An arginine on a target loop was the most distinctive residue of this site, a long, positively charged side chain that the starting binder surrounded with acidic, aromatic and aliphatic groups. The target was the tRNA-binding domain of the phenylalanine–tRNA ligase beta subunit from Bdellovibrio bacteriovorus, and the binder was a 114-residue nanobody. All structures and outcomes here came from computational predictions assessed at the interface, and none was measured.

Target sequence: AKDFNHVVIGHILEKDKHPNADKLSLCRVSTGEGVVHQIVCGAQNHKAGDRVIVALPGAVLPGNFAIKKSAVRGVDSAGMLCSLKELGLATESEGIAILPADAPVGKAYA

Starting nanobody, numbered sequentially rather than by an antibody scheme: QVQLVESGGGLVQVGGSLRLSCVVSGSVRHVILEGWYRQAPGKRREMVADITDHGATDYAGSVKGRFTISRDNAKKTSYLQMNNVKPEDTGVYYCRLDSFEEYWGQGTQVTVSS

Here is the predicted structure of the unmutated complex.
Amino acid sequence: AKDFNHVVIGHILEKDKHPNADKLSLCRVSTGEGVVHQIVCGAQNHKAGDRVIVALPGAVLPGNFAIKKSAVRGVDSAGMLCSLKELGLATESEGIAILPADAPVGKAYA
Amino acid sequence: QVQLVESGGGLVQVGGSLRLSCVVSGSVRHVILEGWYRQAPGKRREMVADITDHGATDYAGSVKGRFTISRDNAKKTSYLQMNNVKPEDTGVYYCRLDSFEEYWGQGTQVTVSS
Repeated sequence: AKDFNHVVIGHILEKDKHPNADKLSLCRVSTGEGVVHQIVCGAQNHKAGDRVIVALPGAVLPGNFAIKKSAVRGVDSAGMLCSLKELGLATESEGIAILPADAPVGKAYA
Repeated sequence: QVQLVESGGGLVQVGGSLRLSCVVSGSVRHVILEGWYRQAPGKRREMVADITDHGATDYAGSVKGRFTISRDNAKKTSYLQMNNVKPEDTGVYYCRLDSFEEYWGQGTQVTVSS
């Protein structure tokens, strides 16, 4: 499988409601080695504890889709929690990809 | 060169319906949230409805059950269906799109006649 730069397996440590948009979540996501990222997400299918696919700033996804830091409704977001559709691995998807509980946090997603 | 263009505003009778459209032109990446806001004379601009990139919707309490936000990704268009309109729904309606940057439309006037 082809390895995307800056696309890694993450572990959602905390999921809170976004203070300025009730259907957005504010996730604190570990990518290992004590590194935690704040990521705003619009999906509804994830929870604290989940293993997820994280596209960090610098990632370039299919369609020349470059990921960068942003502020969403005034809250900083340092990446994206990916669906399989966004990774080009499916033509349709519902929500973001949820990986098995033993997925190795911090490893490049292949 | 991203532009948001609203249409569908106008005069509507109390209890009537109106559908607003917002077409996005240009290339926009990572749209996480789209929404509709409104501003009545002498009031601050307020959120009316939001829809996330995964389809979750939210509404201001004053419009819940009467207004519906939806999106057609193929047409790069969002819609605000306004049913059972009331005089307090009068105002300028703006579409908003949140991506890596924030974008706003020019606004469309909705006037509810009593």

That arginine, R73, formed salt bridges with the binder's D50 and D98 and a hydrogen bond with its framework Y37. Elsewhere, CDR1 and CDR3 shared the target's F65, while CDR2 lay across its K23 and G42 loops. Each mutant was built on the best design so far, called the parent, and compared with it.

R29→Q with D98→P was predicted to destabilize the complex severely, and no reliable pose emerged. In the parent, R29 of CDR1 had rested on the target's F65, and D98 of CDR3 had paired with its R73. Proline carries no charge and constrains the backbone, so it may have both broken that pairing and bent the loop, though the two substitutions were not separated.

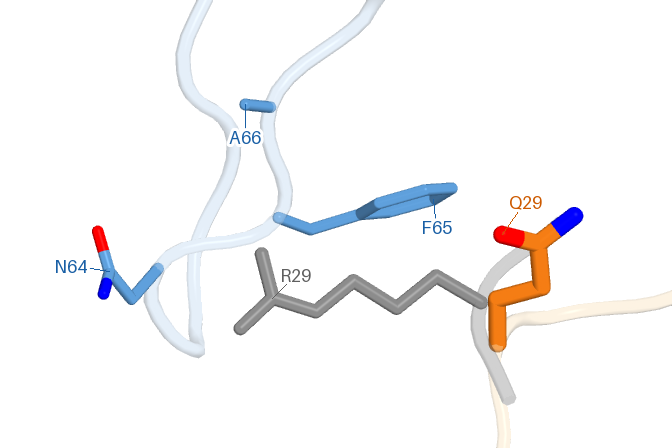
R29→Q, laid onto the parent's pose near the target's N64, F65 and A66, with the old side chain gray, the new one orange and target residues blue. Throughout, dashed lines are the polar contacts of just the one model drawn; the text goes by what most predictions agree on, which may be fewer bonds.

A mutant carrying D50→Q, D58→G and F100→L was far less likely to bind, by the model, and could not be placed confidently. It gave up the CDR2 salt bridge to the target's R73, a contact with its K23, and the CDR3 aromatic ring that had lain against F65, I67, K68 and S70. Any of these losses could have mattered.

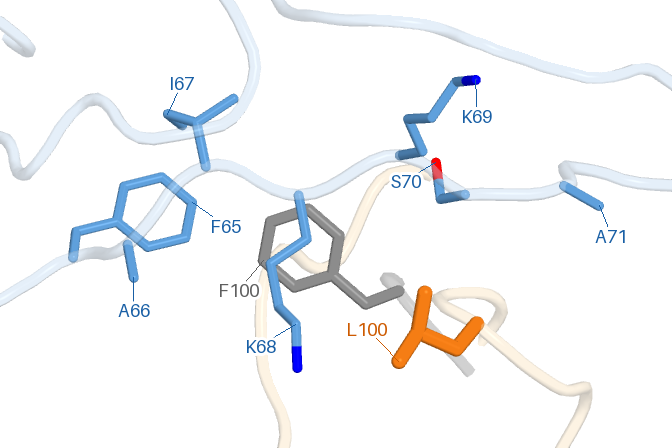
F100→L beside the target's F65, I67, K68 and S70.

I32→V with D58→N left predicted affinity about where it was, and the parent was kept. The shorter valine in CDR1 still touched the target's V72, exchanging V40 and C41 for L24. In CDR2, asparagine turned a like-charge approach to the target's D22 into a hydrogen bond and stayed against K23. That apparently favorable trade brought the pair no net gain.

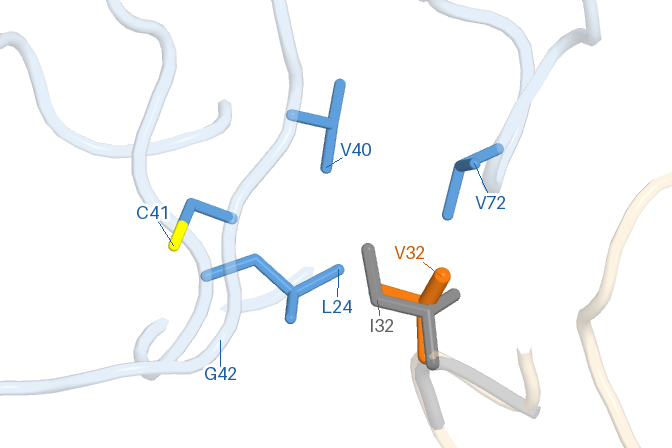
I32→V among the target's L24, V40, C41 and V72.

Together, I32→S, D58→L and R96→A were expected to hurt badly, leaving no dependable pose. Serine put a small polar group where isoleucine had met the target's V40, C41 and V72, and leucine offered no polar partner to its D22 or K23. Alanine removed a CDR3 arginine that had packed against the target's R73 despite their shared charge.

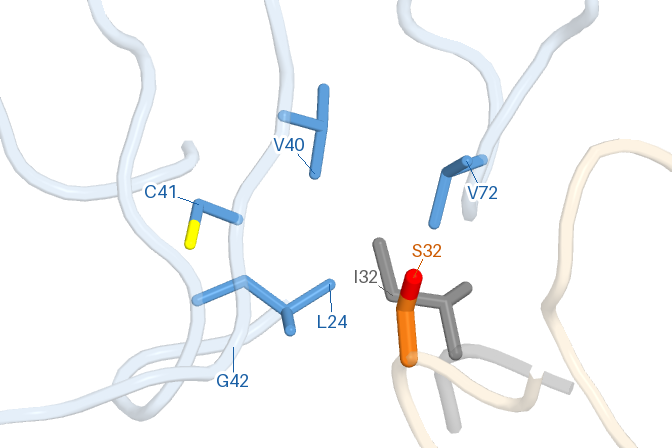
I32→S with the target's V40, C41 and V72.

Predicted affinity fell steeply with I32→T, D50→S and T52→V, and the binding geometry was uncertain. Threonine and valine are nearly the same shape, so this mutant added a hydroxyl near the target's hydrophobic V72 and removed one from T52, which had hydrogen-bonded to the target's G42 backbone. Mismatched polarity was a plausible cause, but the D50 salt bridge had gone too.

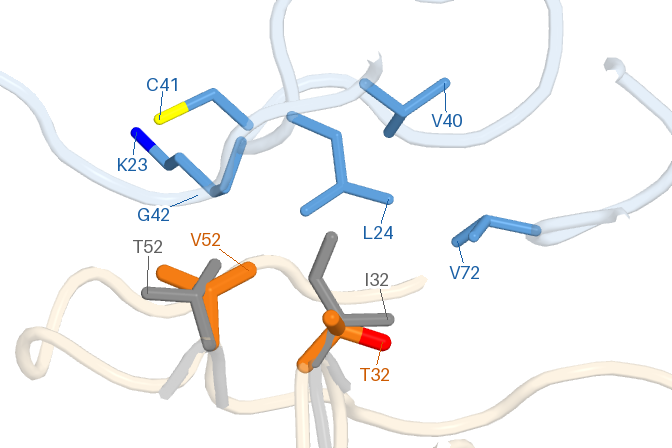
T52→V and I32→T near the target's K23, L24, G42 and V72.

T52→S with S99→T made binding much less likely in the model, which settled on no trustworthy pose. T52 had packed against the target's K23, L24 and G42, whereas S99 in CDR3 had only grazed its S70 and V72. Serine kept the hydroxyl but lacked the methyl group, and the added branch at 99 might have altered the loop. The contacts did not readily explain so large an effect.

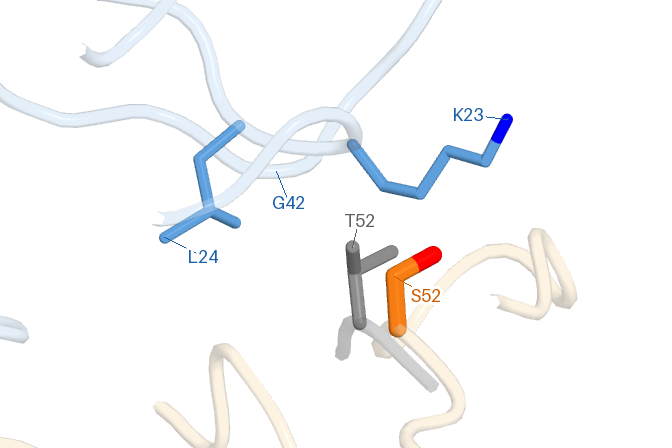
T52→S beside the target's K23, L24 and G42.

D50→W and F100→Y were predicted to be strongly destabilizing as a pair, with no credible pose. Tryptophan put a bulky, neutral ring in place of the acid facing the target's R73. Tyrosine added only a hydroxyl to the ring beside the target's F65 and I67, a milder change whose own effect stayed unknown.

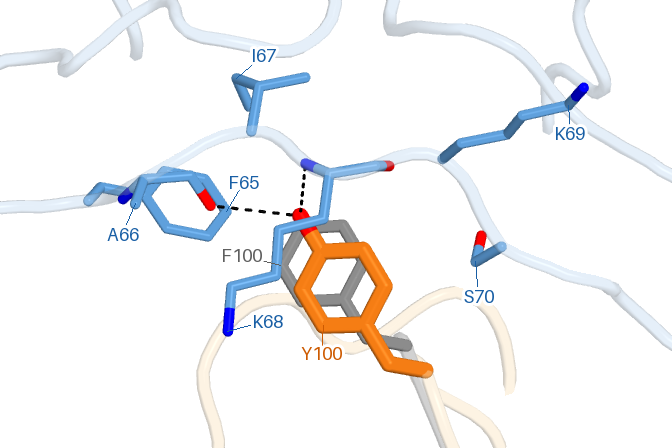
F100→Y along the target's stretch from F65 to S70.

For D50→T with F100→W, predicted affinity was far lower and the placement unreliable. A small polar residue could not supply the charge that had paired with the target's R73, and the larger ring may have fitted poorly between its F65 and S70.

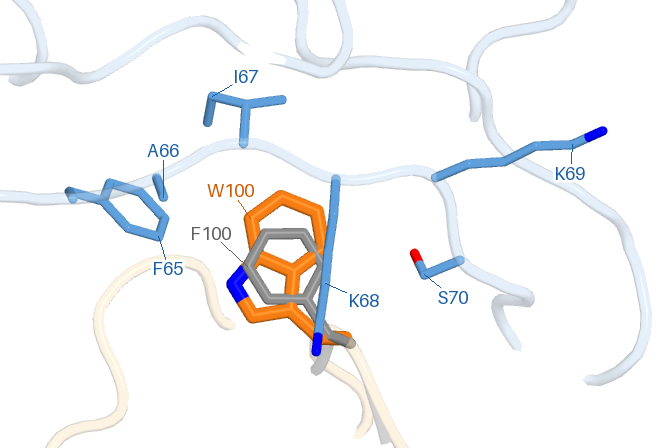
F100→W against the target's F65, I67, K68 and S70.

L33→M with D53→Q was expected neither to help nor to hurt appreciably, and was not carried forward. Methionine in CDR1 kept the target's L24 and R73 and also reached A21 and K23. Glutamine in CDR2 ended a like-charge approach to the target's helical E86 but found no lasting partner. Meanwhile the binder's T52 lost its packing on L24 and G42 and its backbone hydrogen bond to G42, so gains and losses may have cancelled.

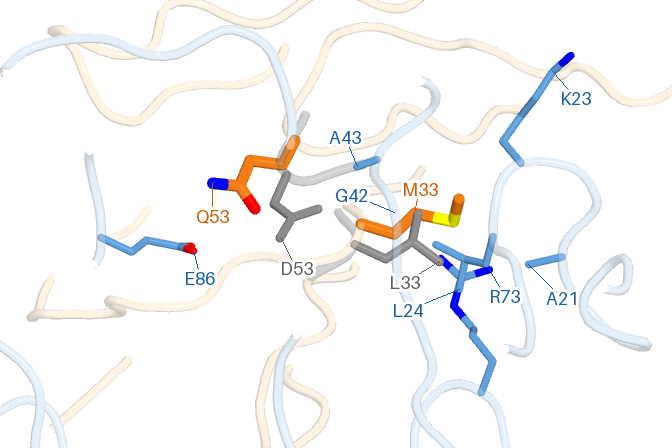
L33→M and D53→Q with the target's A21, K23, L24, R73 and E86.

D50→L, A56→G and F100→S left the nanobody far less likely to bind, by the model, and without a convincing pose. Leucine could not pair with the charge of the target's R73, glycine removed the CDR2 methyl that had touched its K23 and Q44, and serine was too small to cover the surface around F65 and I67.

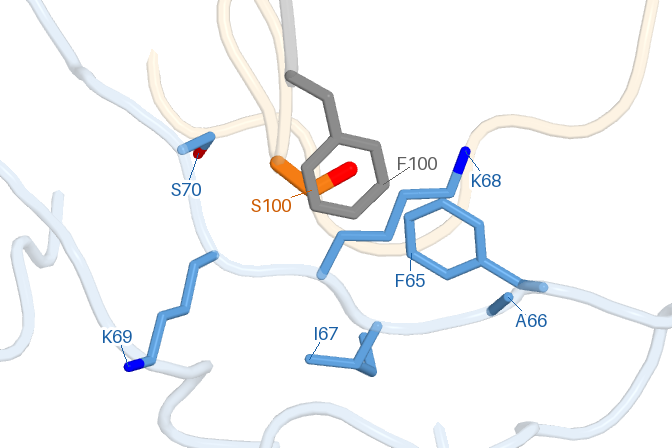
F100→S near the target's F65, I67, K68 and S70.

H30→R with H54→Y was predicted to stabilize the complex, and this mutant became the parent. Arginine in CDR1 packed against the target's F65 and M80, as histidine had. Tyrosine in CDR2 retained the target's G42, A43 and G95 and extended to E94. Glycine-rich loops leave backbone exposed for a flat ring to lie on, which may have suited the larger side chain, although either substitution could have supplied the gain.

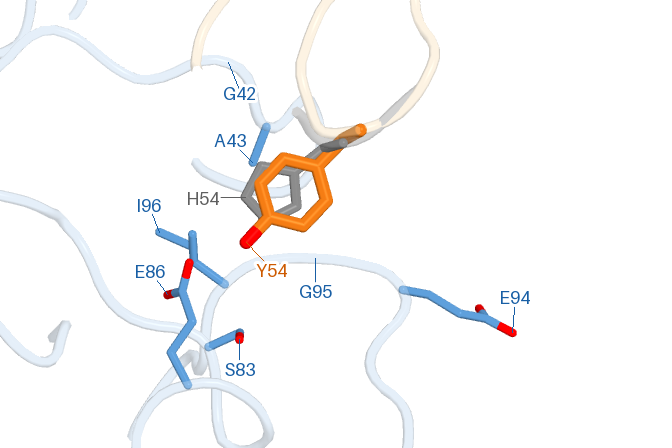
H54→Y beside the target's G42, A43, E94 and G95.

The combination of D50→N, D58→N and D98→E had much lower predicted affinity and no well-defined pose. Asparagine at 58 had been tolerated earlier, which pointed toward the two acids paired with the target's R73. One had kept its shape but lost its charge, and the other had kept its charge but grown longer, suggesting that charge, reach or both mattered there.

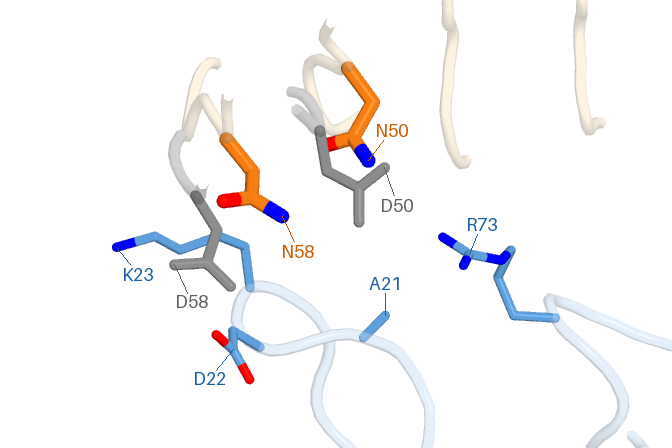
D58→N and D50→N with the target's D22, K23 and R73.

R29→K, E34→V and G55→D raised predicted affinity, and all were carried forward. Lysine reproduced what arginine had done in the parent, packing on the target's F65 and hydrogen-bonding to its G63 backbone. Positions 34 in CDR1 and 55 in CDR2 had no persistent target contact before or after. The contacts therefore did not explain the gain, which might have come from loop shape or overall charge.

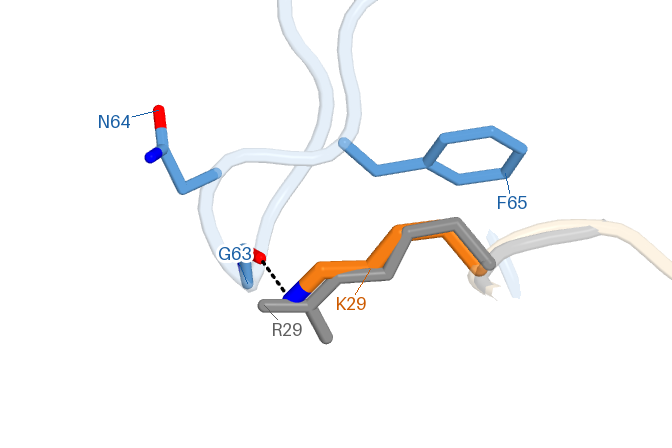
R29→K near the target's G63, N64 and F65.

K29→R with L33→I was expected to help, and it became the new parent. The restored arginine stayed on the target's F65, with its hydrogen bond now going to the backbone of N64 instead of G63. Isoleucine touched the target's L24 and R73, as leucine had. A closer fit from the branched side chain or a better-placed hydrogen bond might have been responsible.

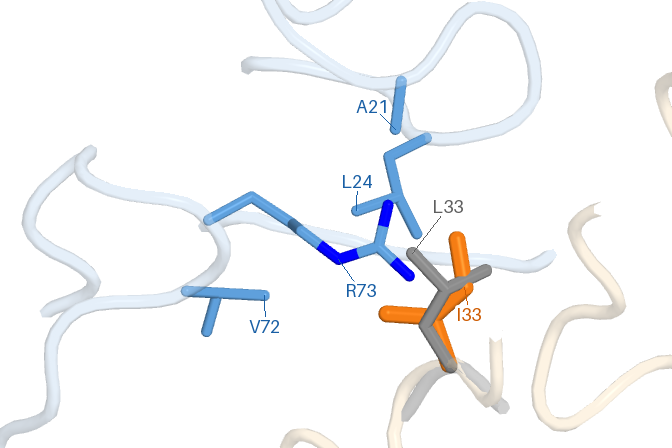
L33→I among the target's A21, L24, V72 and R73.

R30→S with Y54→V was predicted to weaken the complex greatly, and its pose was unresolved. Both substitutions shortened large side chains. Serine probably could not span the target's F65 and M80, nor valine the G42, A43, E94, G95 and I96 that tyrosine covered in the parent.

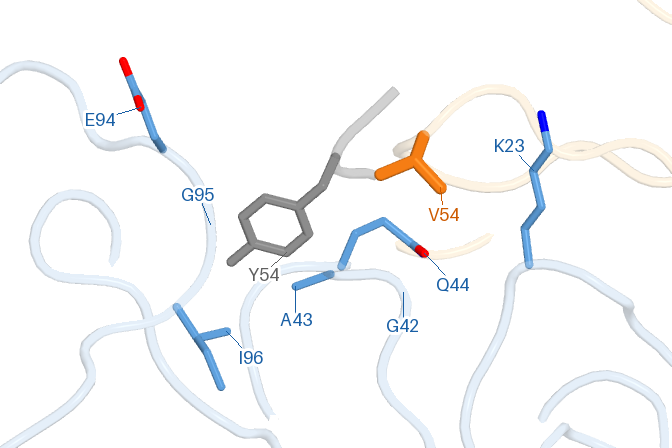
Y54→V with the target's G42, A43, E94, G95 and I96.

By the model, D53→L with R96→Q was far less likely to bind, although it still had a pose. Position 53 remained marginal, brushing the target's E86 instead of G42 and A43. Glutamine at 96 replaced like-charge packing on the target's R73 with a hydrogen bond. The binder's D98 gained contact with V72, while its T52 stopped packing on G42. Arginines can stack when nearby acids offset their charge, so R96 may have been supporting this cluster.

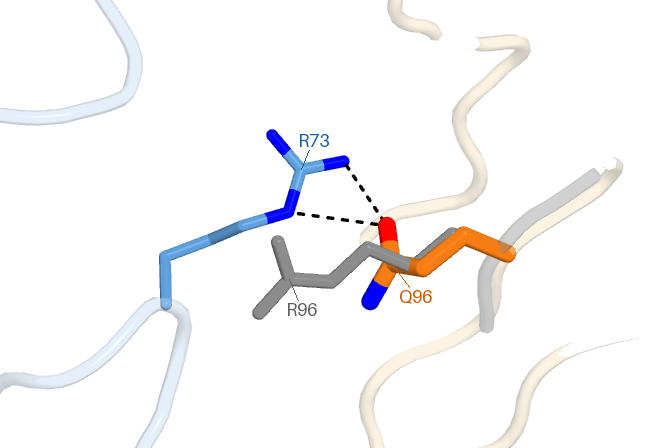
R96→Q beside the target's R73.

I32→Y with D98→Q lowered predicted affinity, and the parent stood. Tyrosine touched only the target's V72, as isoleucine did in this parent. Glutamine traded the R73 salt bridge for hydrogen bonds to the target backbone at A71 and R73 and packing on V72, and the binder's Y37 ceased to pack on R73. Neutral contacts seemed a poor replacement for the charge pair, though the bulkier tyrosine may have contributed.

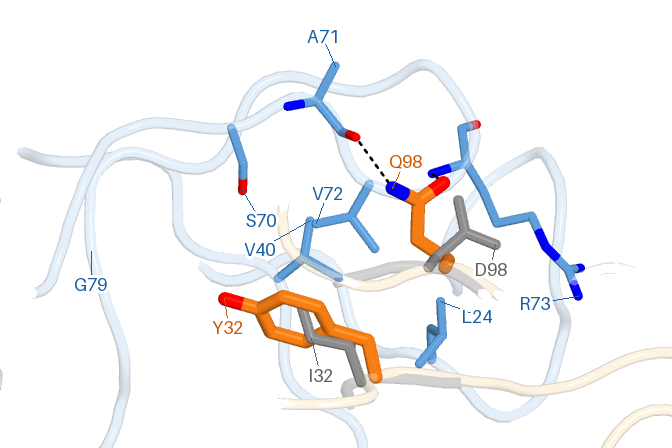
D98→Q and I32→Y around the target's A71, V72 and R73.

R30→H with I33→Y was expected to hurt and was set aside. Histidine kept the target's F65 and M80. Tyrosine kept its L24 and R73, reached A21 and added a hydrogen bond to R73. However, the binder's D50 lost its salt bridge to R73, and Y37 and D98 no longer packed against it, suggesting that the ring had displaced better partners.

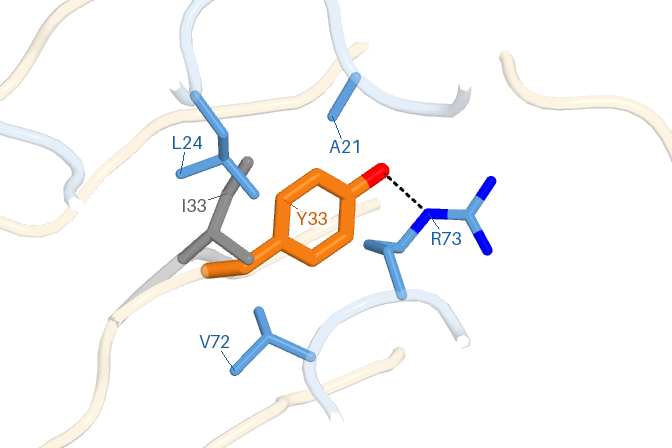
I33→Y among the target's A21, L24, V72 and R73.

The best design overall came from the K29→R, L33→I mutant. It differed from the start by H30→R, L33→I, E34→V, H54→Y and G55→D, and was far more likely to bind, by the model, with a confidently predicted interface.

Final sequence: QVQLVESGGGLVQVGGSLRLSCVVSGSVRRVIIVGWYRQAPGKRREMVADITDYDATDYAGSVKGRFTISRDNAKKTSYLQMNNVKPEDTGVYYCRLDSFEEYWGQGTQVTVSS

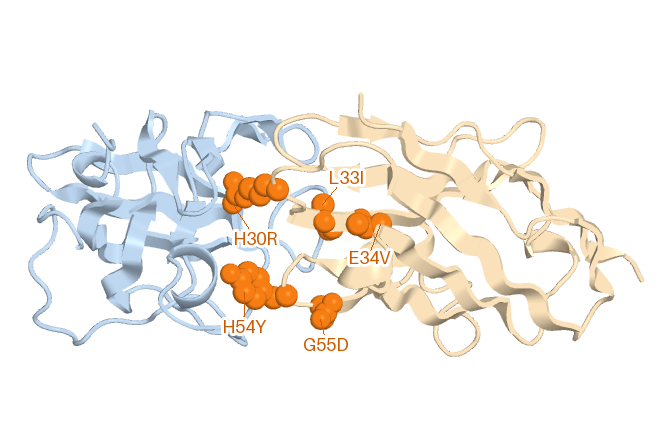
The whole final complex, with the target pale blue, the binder pale orange and side chains that differ from the start as orange spheres.

The predictions favored a binder that enclosed the target's R73 with short acids at 50 and 98, tyrosine at 37, arginine at 96 and an aliphatic residue at 33. Every mutant that changed D50, R96 or D98 had lower predicted affinity, though each carried other substitutions too. Around the target's F65, the favored design used long basic side chains at 29 and 30 and phenylalanine at 100. It placed a branched hydrophobe at 32 against the target's V72, threonine at 52 against K23 and G42, and tyrosine at 54 across the G42 and G95 loops. Since substitutions always came in groups, these remained inferences. The model argued against neutralizing the acids, crowding R73 with a ring at 33, making 32 polar, or shrinking 30, 54 and 100. It also gave no clear reward for removing like-charge neighbors or adding hydrogen bonds, especially where the existing grip on R73 was disturbed.